Engineer: The target is the hypervirulence associated protein TUDOR domain-containing protein from Streptomyces: MSDSTDLRPGDLVEGVAAGSTHGTVLRRRLDREPWSGGTTSDGRERTVVSDGRGVDMLYTDTIKIIERAQ

The starting antibody Fv, numbered sequentially along each chain, is: VH: QVQLQQSGPRLVRPSQTLSLTCAISGDSSSFSKNQWSWIRQSPSRGLEWLGRTLLTSRVYNDYAVSVKSRITVNPDTSRNQFTLQLNSVTPEDTALYYCARGERKKKATLGVFHYWGQGTLVTVSS VL: QSALTQPASVSGSPGQSITISCTGTSSNIEKFELVSWYQQHPDKAPKVLLYEVSKRASGVSSRFSGSKSGNTASLTISGLQAEDQADYHCSSLATGLYTVFGGGTKLTVL

Modelled complex:
Amino acid sequence: MSDSTDLRPGDLVEGVAAGSTHGTVLRRRLDREPWSGGTTSDGRERTVVSDGRGVDMLYTDTIKIIERAQ
Amino acid sequence: QVQLQQSGPRLVRPSQTLSLTCAISGDSSSFSKNQWSWIRQSPSRGLEWLGRTLLTSRVYNDYAVSVKSRITVNPDTSRNQFTLQLNSVTPEDTALYYCARGERKKKATLGVFHYWGQGTLVTVSS
Amino acid sequence: QSALTQPASVSGSPGQSITISCTGTSSNIEKFELVSWYQQHPDKAPKVLLYEVSKRASGVSSRFSGSKSGNTASLTISGLQAEDQADYHCSSLATGLYTVFGGGTKLTVL
């Protein structure tokens, strides 16, 4: 199950990159609360995450918290 | 119904600071978890997003690269408004300035502006 | 130069369909698929028509539709009416949580 509903700044998260990155798993230390990335045409939700240097779009149902912020 | 009402001077001299205020009415309890942006429009550059303030667990500010060294956007929750300060203006900063709000709540998609102020034409001239 | 490229002008006759393109890059339109379209009549603030490529904002006619292929998004207006004469702007989320706009397209209904 995804952990996407309660993400916090400082959490280390992992998720599958949406869009042109086919199945690529990304790991990011969040610098802020994530935003909605909308829903694909086939109903799949996405989440925009920021690590302060860049942003990525992750499929929401693949997000896991690897390390919770203190 | 959310309404955004802009105020501020319409003439600013070069090298001075342009300051604008956007007052929010119709839903004062929703200030938090919304994105609040300034966008300007000129004949030569069209619409140009300048920056935003986002108030969640912290205040997060994001600014366009073109103005990042000169811009500050601040929330003022006690007066239910947010402000733009643009330092060291030149005539190229002459534009119609808008404040704008995205949709409220975490389901809103970032970068969509559902509510706009009436616009303030600011002229930068001696 | 705008981060997103739109034609400067397009025209059509009442009843026809027209399409306005918005071309970005693999780092904005293609990556995020978070394109919005705004209609702006003279002396008025922009009004959102579409968001997330193809979703219509509340109260917007089904004559307005959107699509995306690769790094190009398109706004299509069917059943063109005189009131559709306006400027049209696209926008996209870009890297760094920035919003970028196209240069705008003036639609003339002849």
């Amino acid at each position: 199950m995804s952990d996407s509903t309660d993400l916090r700044p400082g959490d280390l998260v992992e998720g599958v990159a949406a869009g042109s990155t086919h199945g690529t798993v990304l790991r990011r230390r969040l610098d802020r609360e994530p935003w909605s990335g909308g829903t694909t045409s086939d109903g799949r939700e996405r989440t925009v995450v920021s690590d302060g240097r860049g942003v990525d779009m992750l499929y929401t149902d693949t997000i896991k918290i690897i390390e919770r912020a203190q | 119904q959310v309404q955004l009402q802009q105020s501020g001077p319409r003439l600013v001299r070069p090298s001075q600071t342009l300051s604008l205020t956007c007052a929010i009415s119709g839903d004062s309890s929703s200030f938090s978890k919304n994105q609040w942006s300034w966008i300007r429009q000129s004949p030569s550059r069209g619409l140009e997003w300048l920056g935003r303030t986002l108030l969640t667990s912290r205040v997060y500010n994001d600014y366009a690269v073109s103005v990042k060294s000169r811009i500050t956007v601040n929330p003022d929750t006690s007066r239910n408004q947010f402000t733009l300060q643009l330092n060291s203006v030149t005539p190229e900063d002459t534009a119609l300035y808008y404040c704008a709000r995205g949709e409220r709540k975490k389901k809103a998609t970032l970068g969509v502006f559902h509510y706009w102020g009436q616009g303030t034409l600011v002229t930068v001239s001696s | 130069q705008s981060a997103l490229t739109q034609p400067a002008s397009v025209s059509g006759s009442p009843g026809q369909s027209i399409t306005i393109s918005c071309t970005g890059t693999s780092s904005n339109i293609e990556k995020f698929e978070l394109v919005s379209w705004y209609q702006q009549h003279p002396d008025k603030a922009p009004k959102v028509l579409l968001y997330e490529v193809s979703k219509r904002a509340s109260g917007v006619s089904s004559r307005f539709s959107g699509s995306k292929s690769g790094n190009t998004a398109s706004l299509t207006i069917s059943g063109l009416q005189a009131e559709d004469q306006a400027d049209y702007h696209c926008s996209s989320l870009a890297t760094g949580l920035y919003t970028v706009f196209g240069g705008g397209t003036k639609l003339t209904v002849l």

Analyst: All structures and binding changes here are computed by a model that scores predicted interfaces, and none is measured.

Engineer: The first design combines heavy-chain L110->I with light-chain L97->W. L110 rests against target W35, and L97 against target R32 and V55. How does it fare?

Analyst: It is expected to be a stronger binder and becomes the baseline. I110 stays on W35, while W97 keeps leucine's partners, adds target W35, V48 and S50, and hydrogen-bonds to S50. Heavy-chain A108 and T109 also engage the target. The broad indole probably fills this patch better, though the two substitutions are not separated here.

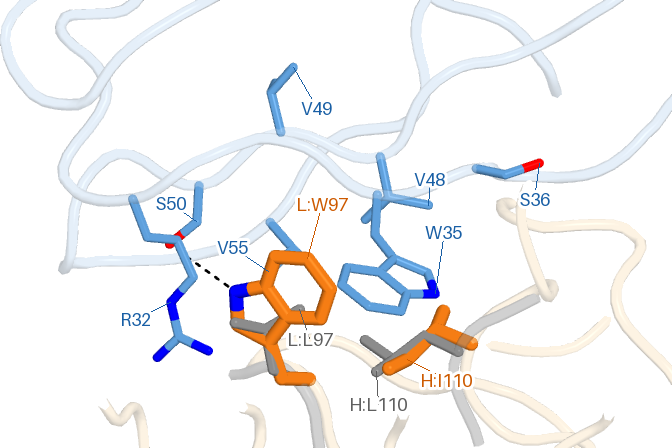
Light-chain L97->W and heavy-chain L110->I, old side chains gray and new ones orange, with target residues including R32, W35, V48, S50 and V55 in blue. Throughout, dashed lines are the polar contacts of just the one model drawn; only those that persist from model to model count as bonds in the text.

Engineer: Light-chain E52, in CDR-L2, lies against target G38 and hydrogen-bonds to the backbone of T39. What about E52->L?

Analyst: That is inferior by the score. Leucine only grazes this strand, and the salt bridge from light-chain E33 to target R46 is among the other losses. The exposed backbone seems to want a polar partner.

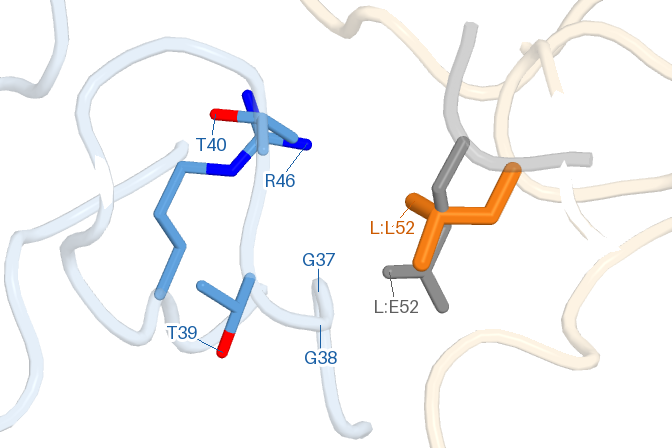
Light-chain E52->L beside target G37, G38, T39, T40 and R46.

Engineer: What does light-chain T95->E do? This CDR-L3 threonine just brushes target V55.

Analyst: It is predicted to be advantageous and joins the baseline. Glutamate hydrogen-bonds to the backbone of V55, probably because it can reach an amide too distant for threonine.

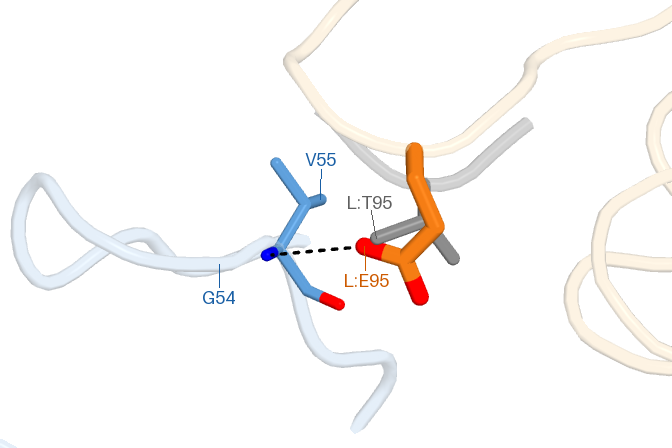
Light-chain T95->E beside target G54 and V55.

Engineer: Light-chain W97 contacts target R32, W35, V48, S50 and V55. What happens with W97->D?

Analyst: The design is expected to be a far weaker binder. Aspartate holds no lasting contact, the antibody shifts, and heavy-chain L54 and S57 lose their hold on target W35 and E33, respectively. A small, charged group presumably cannot replace a ring covering so much nonpolar surface.

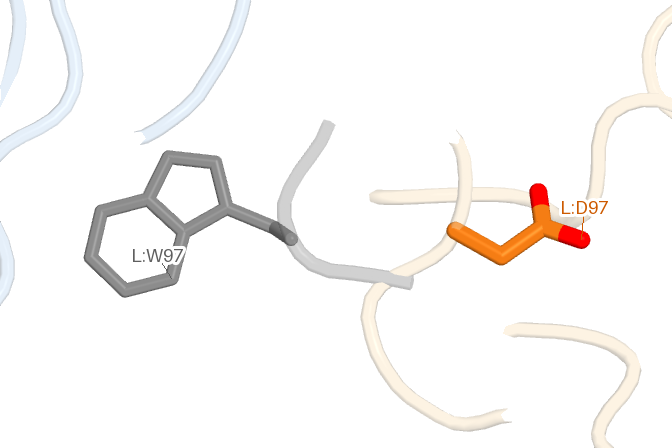
Light-chain W97->D, with the old binder laid onto the new pose.

Engineer: How about light-chain E52->S, at the glutamate that meets target G38 and T39?

Analyst: It is predicted to be damaging. Serine makes no stable contact, and light-chain E33 again loses its salt bridge to target R46. Taken with leucine, this suggests the position needs both reach and polarity.

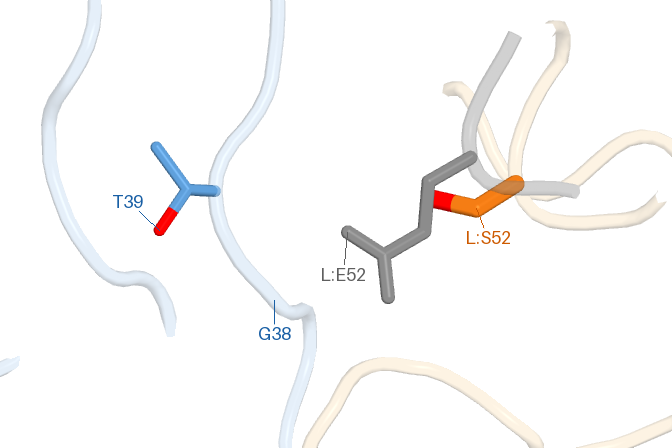
Light-chain E52->S beside target G38 and T39.

Engineer: In CDR-L1, light-chain L34 sits against target G37 and M57. How does L34->Q compare?

Analyst: By the score, it is inferior. Glutamine stays against M57 and hydrogen-bonds to the backbone of G37, and heavy-chain T109 gains a bond to target S36. However, light-chain F32 loses its backbone bond to target R46. The new bonds may not repay the cost of burying a polar group where leucine fits.

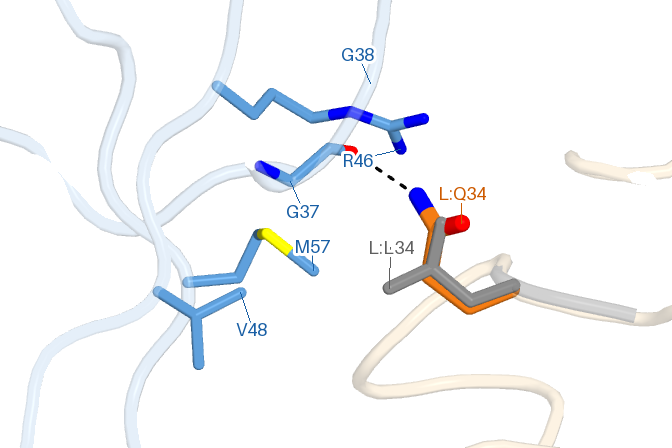
Light-chain L34->Q among target G37, G38, R46, V48 and M57.

Engineer: Take heavy-chain S57->L with light-chain E95->Y. S57, in CDR-H2, bonds to target E33 through backbone and side chain, and E95 bonds to the backbone of target V55.

Analyst: The pair is expected to give a weaker binder. Those hydrogen bonds disappear, leaving leucine skimming target P9 and tyrosine skimming V55. Lost polar contacts are a plausible cause, but either substitution could be responsible.

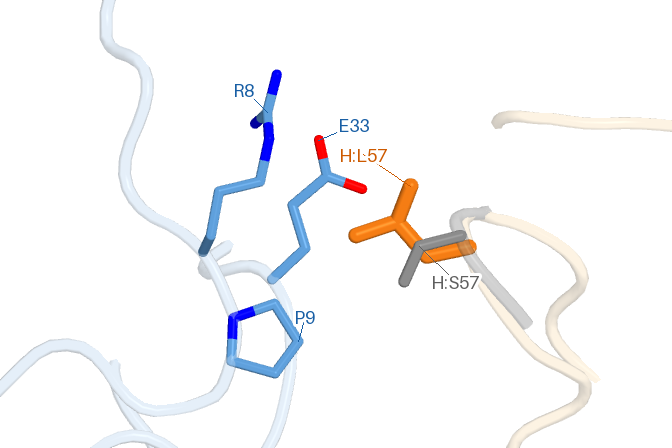
Heavy-chain S57->L near target R8, P9 and E33.

Engineer: Heavy-chain W36, in CDR-H1, has no consistent contact with the target. What comes of W36->L?

Analyst: This design is superior by the score and becomes the baseline. Leucine has no consistent contact either, but heavy-chain K33 now leans on target W35, and the backbone of heavy-chain K107 bonds to target S36. The effect looks indirect, perhaps through repacking that lets the loops settle differently.

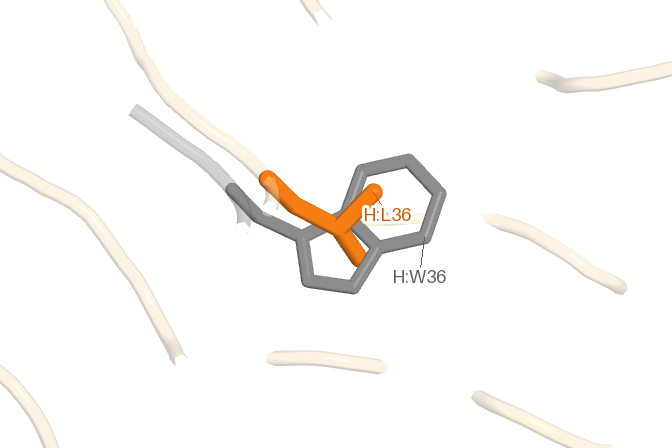
Heavy-chain W36->L, with no target residue close enough to draw.

Engineer: In this baseline, light-chain K55 of CDR-L2 hydrogen-bonds to target T39. And with K55->L?

Analyst: A weaker binder is expected. Leucine loses touch with the target, while heavy-chain K33 comes off target W35 and heavy-chain T109 comes off S36 and G37. Lysine's bond may help hold the antibody along this strand.

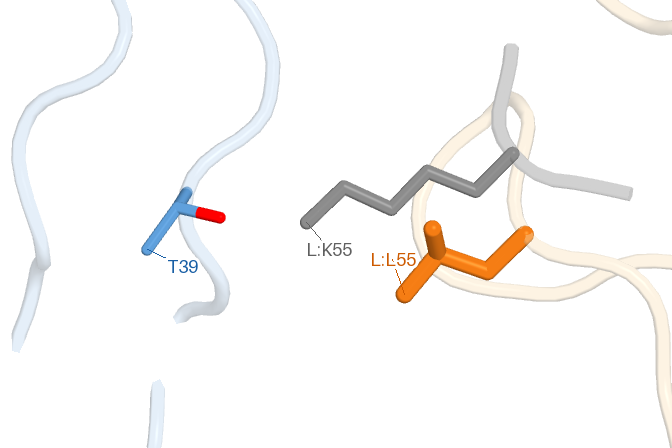
Light-chain K55->L beside target T39.

Engineer: What about light-chain L93->V, where the CDR-L3 leucine rests on target V48?

Analyst: It is predicted to be severely damaging. Valine keeps no regular contact, and heavy-chain K33 leaves target W35. Valine is also hydrophobic, but it is a carbon shorter and branches nearer the backbone, so it probably cannot span the gap.

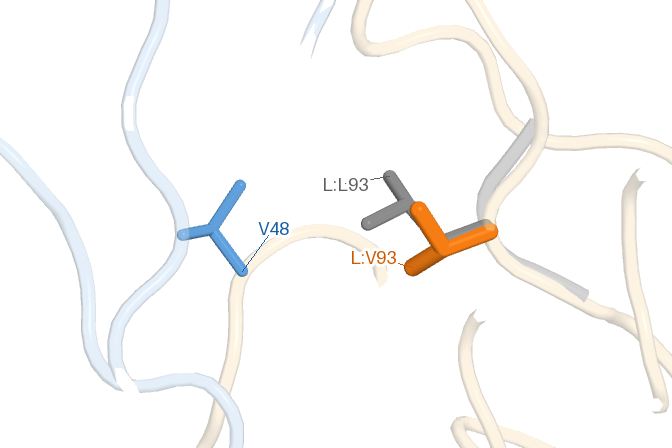
Light-chain L93->V beside target V48.

Engineer: Heavy-chain S57 now bonds to target E33 through its side chain only. How does S57->P do?

Analyst: It is predicted to be tolerated, with about the same result, so the baseline keeps serine. Proline has only glancing contact with E33. The bond appears dispensable, possibly because heavy-chain T56 and Y60 also bond to that glutamate in the baseline.

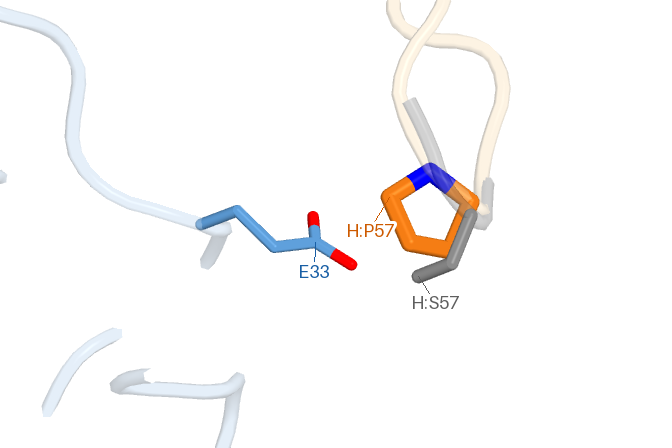
Heavy-chain S57->P beside target E33.

Engineer: Consider heavy-chain T109->H with light-chain W97->Y. T109, in CDR-H3, lies along target S36 and G37, and W97 covers target R32, W35, V48, S50 and V55.

Analyst: The combination is inferior by the score. Histidine only brushes W35 and S36. Tyrosine retains R32, V48 and V55 but gives up W35 and S50, and heavy-chain R52 comes near the similarly charged target R32. The smaller ring may cover the patch less well, although its effect cannot be told apart from histidine's.

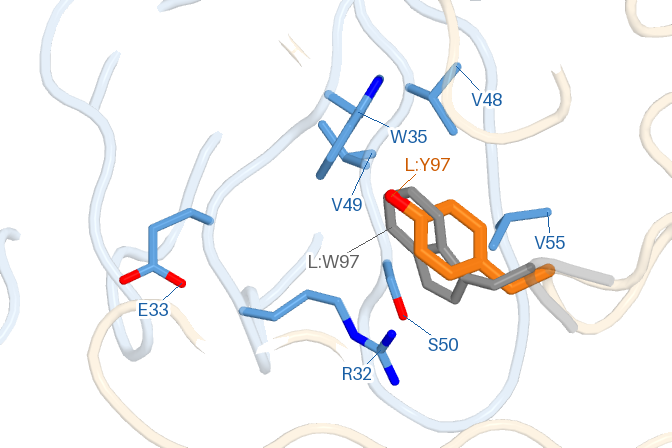
Light-chain W97->Y among target residues including R32, W35, V48, S50 and V55.

Engineer: Another design pairs heavy-chain I110->Q with light-chain F32->E. I110 touches target W35, while F32, in CDR-L1, lies on target V55 and M57 and bonds to R46 through its backbone. What is the prediction?

Analyst: It is expected to be a much weaker binder. The model finds no reliable arrangement for the complex, so new contacts cannot be described. Both substitutions put polar groups where hydrophobic surfaces meet, which is a likely cause, but their shares are unknown.

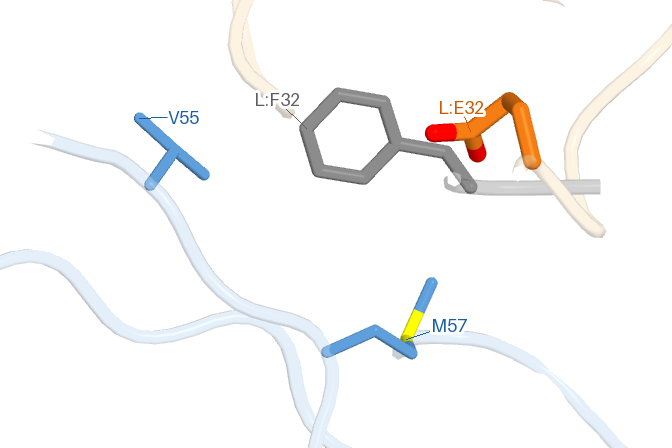
Light-chain F32->E near target V55 and M57, with the variant laid onto the earlier design's pose.

Engineer: Heavy-chain Y60, in CDR-H2, presses against target R32 and E33 and hydrogen-bonds to E33. What does Y60->K bring?

Analyst: The substitution is predicted to be damaging. Lysine forms a salt bridge with target D31, and heavy-chain K33 forms one with target E33, but tyrosine's contacts go, as does the bond from heavy-chain T56 to E33. The new charge pairs apparently do not make up for a ring that supplies both packing and a hydrogen bond.

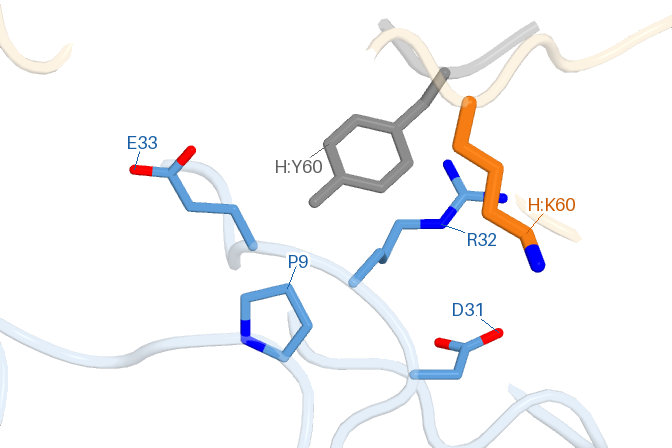
Heavy-chain Y60->K near target P9, D31, R32 and E33.

Engineer: What about light-chain W97->D now that the baseline carries heavy-chain L36? The tryptophan still meets target R32, W35, V48, S50 and V55.

Analyst: It is far inferior by the score. Aspartate again finds no steady partner and the antibody moves. Light-chain Y98 comes onto target W35 and V55, but several heavy-chain contacts are lost. Tryptophan seems to anchor the arrangement in both backgrounds.

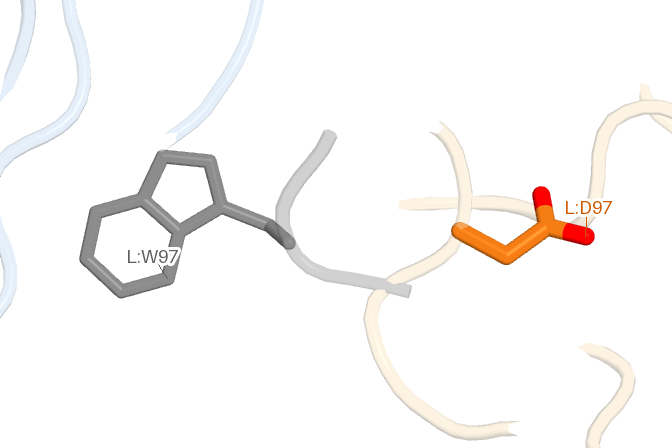
Light-chain W97->D, with the previous binder superimposed on the new pose.

Engineer: Suppose heavy-chain S57->L comes with light-chain K55->Y. The old residues hydrogen-bond to target E33 and T39, respectively.

Analyst: Together they are predicted to be damaging. Both bonds vanish, with leucine grazing E33 and tyrosine grazing target T39 and T40. The single substitutions at these positions make the loss of lysine the likelier cause, but leucine at heavy-chain 57 is never assessed alone.

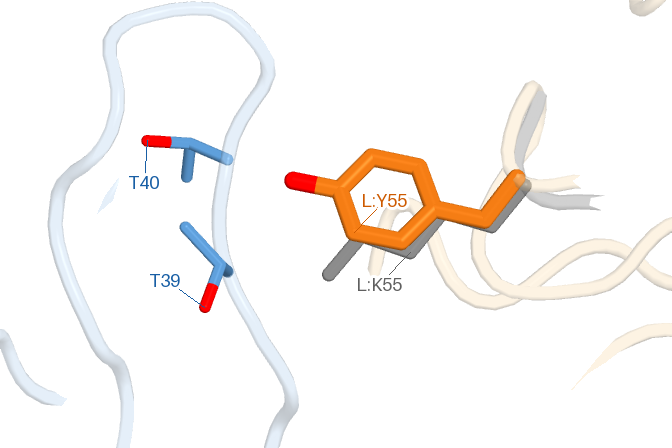
Light-chain K55->Y beside target T39 and T40.

Engineer: Heavy-chain N34, in CDR-H1, has marginal contact with target W35. How does N34->I fare?

Analyst: It is about level by the score, and the baseline is unchanged. Isoleucine remains at the fringe of W35. CDR-H3 contacts rearrange, including a new backbone bond between heavy-chain I110 and target S36, with no evident net benefit.

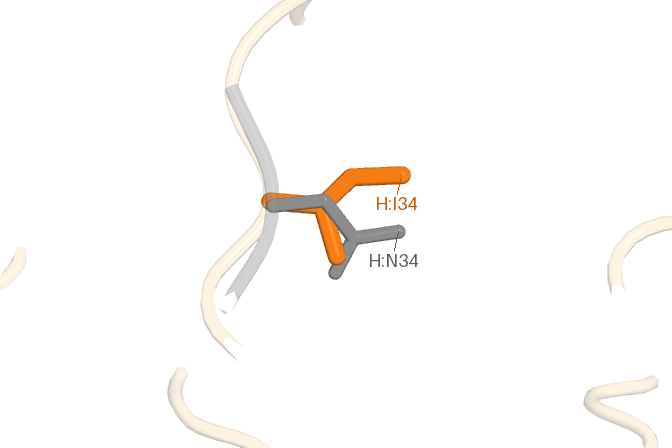
Heavy-chain N34->I, with no target residue near enough to show.

Engineer: And heavy-chain R58->L, at the CDR-H2 arginine lying against target P9?

Analyst: Binding is expected to be about as strong, so arginine stays. Leucine hardly reaches P9, which suggests that this contact contributes little.

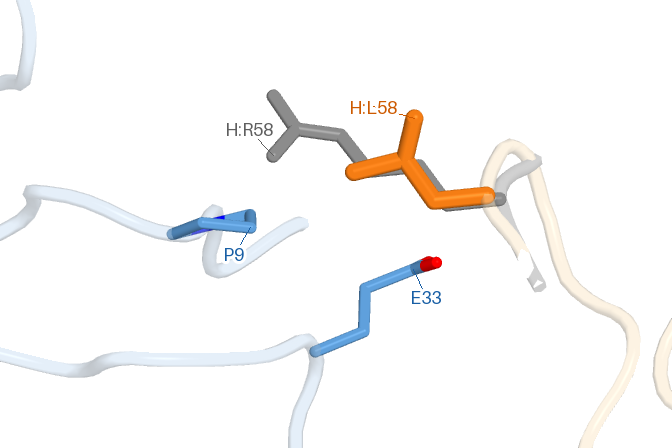
Heavy-chain R58->L near target P9 and E33.

Engineer: Which design is best overall?

Analyst: The one carrying heavy-chain W36->L and L110->I with light-chain T95->E and L97->W. It is expected to be a far stronger binder than the start, and its interface is predicted with confidence. Its sequence is: VH: QVQLQQSGPRLVRPSQTLSLTCAISGDSSSFSKNQLSWIRQSPSRGLEWLGRTLLTSRVYNDYAVSVKSRITVNPDTSRNQFTLQLNSVTPEDTALYYCARGERKKKATIGVFHYWGQGTLVTVSS VL: QSALTQPASVSGSPGQSITISCTGTSSNIEKFELVSWYQQHPDKAPKVLLYEVSKRASGVSSRFSGSKSGNTASLTISGLQAEDQADYHCSSLAEGWYTVFGGGTKLTVL

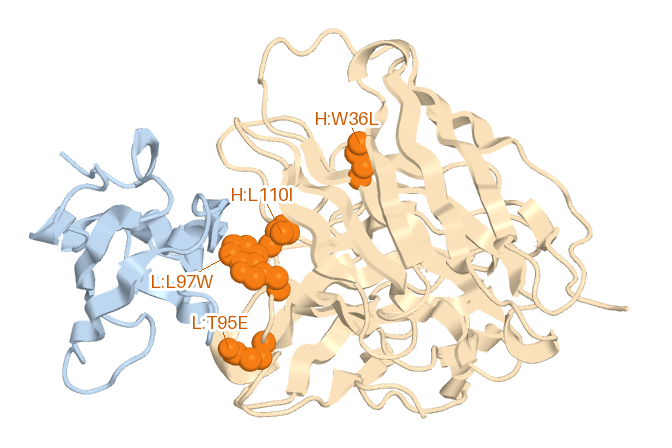
The whole final complex, target pale blue and binder pale orange, with side chains that differ from the start as orange spheres.

Engineer: What does this target want from a binder?

Analyst: The predictions favor well-fitted hydrophobic cover for target W35, V48, V55 and M57. That means tryptophan at light-chain 97 and leucine at light-chain 93 and 34. Nonpolar side chains also appear to suit light-chain 32 and heavy-chain 110, although that evidence comes from paired substitutions.

Around this patch, they favor polar side chains long enough to reach their partners: light-chain E52 and K55 for target T39, light-chain E95 for the backbone of target V55, and heavy-chain Y60 for target R32 and E33. Away from the contact surface, leucine is preferred to tryptophan at heavy-chain 36. Heavy-chain 34, 57 and 58 look more permissive, accepting isoleucine, proline and leucine, respectively.

The predictions argue against shortening the central hydrophobic side chains or making them polar. They also disfavor trading an existing fit for a new hydrogen bond or salt bridge, as at light-chain 34 and heavy-chain 60, where the added bond comes with losses elsewhere.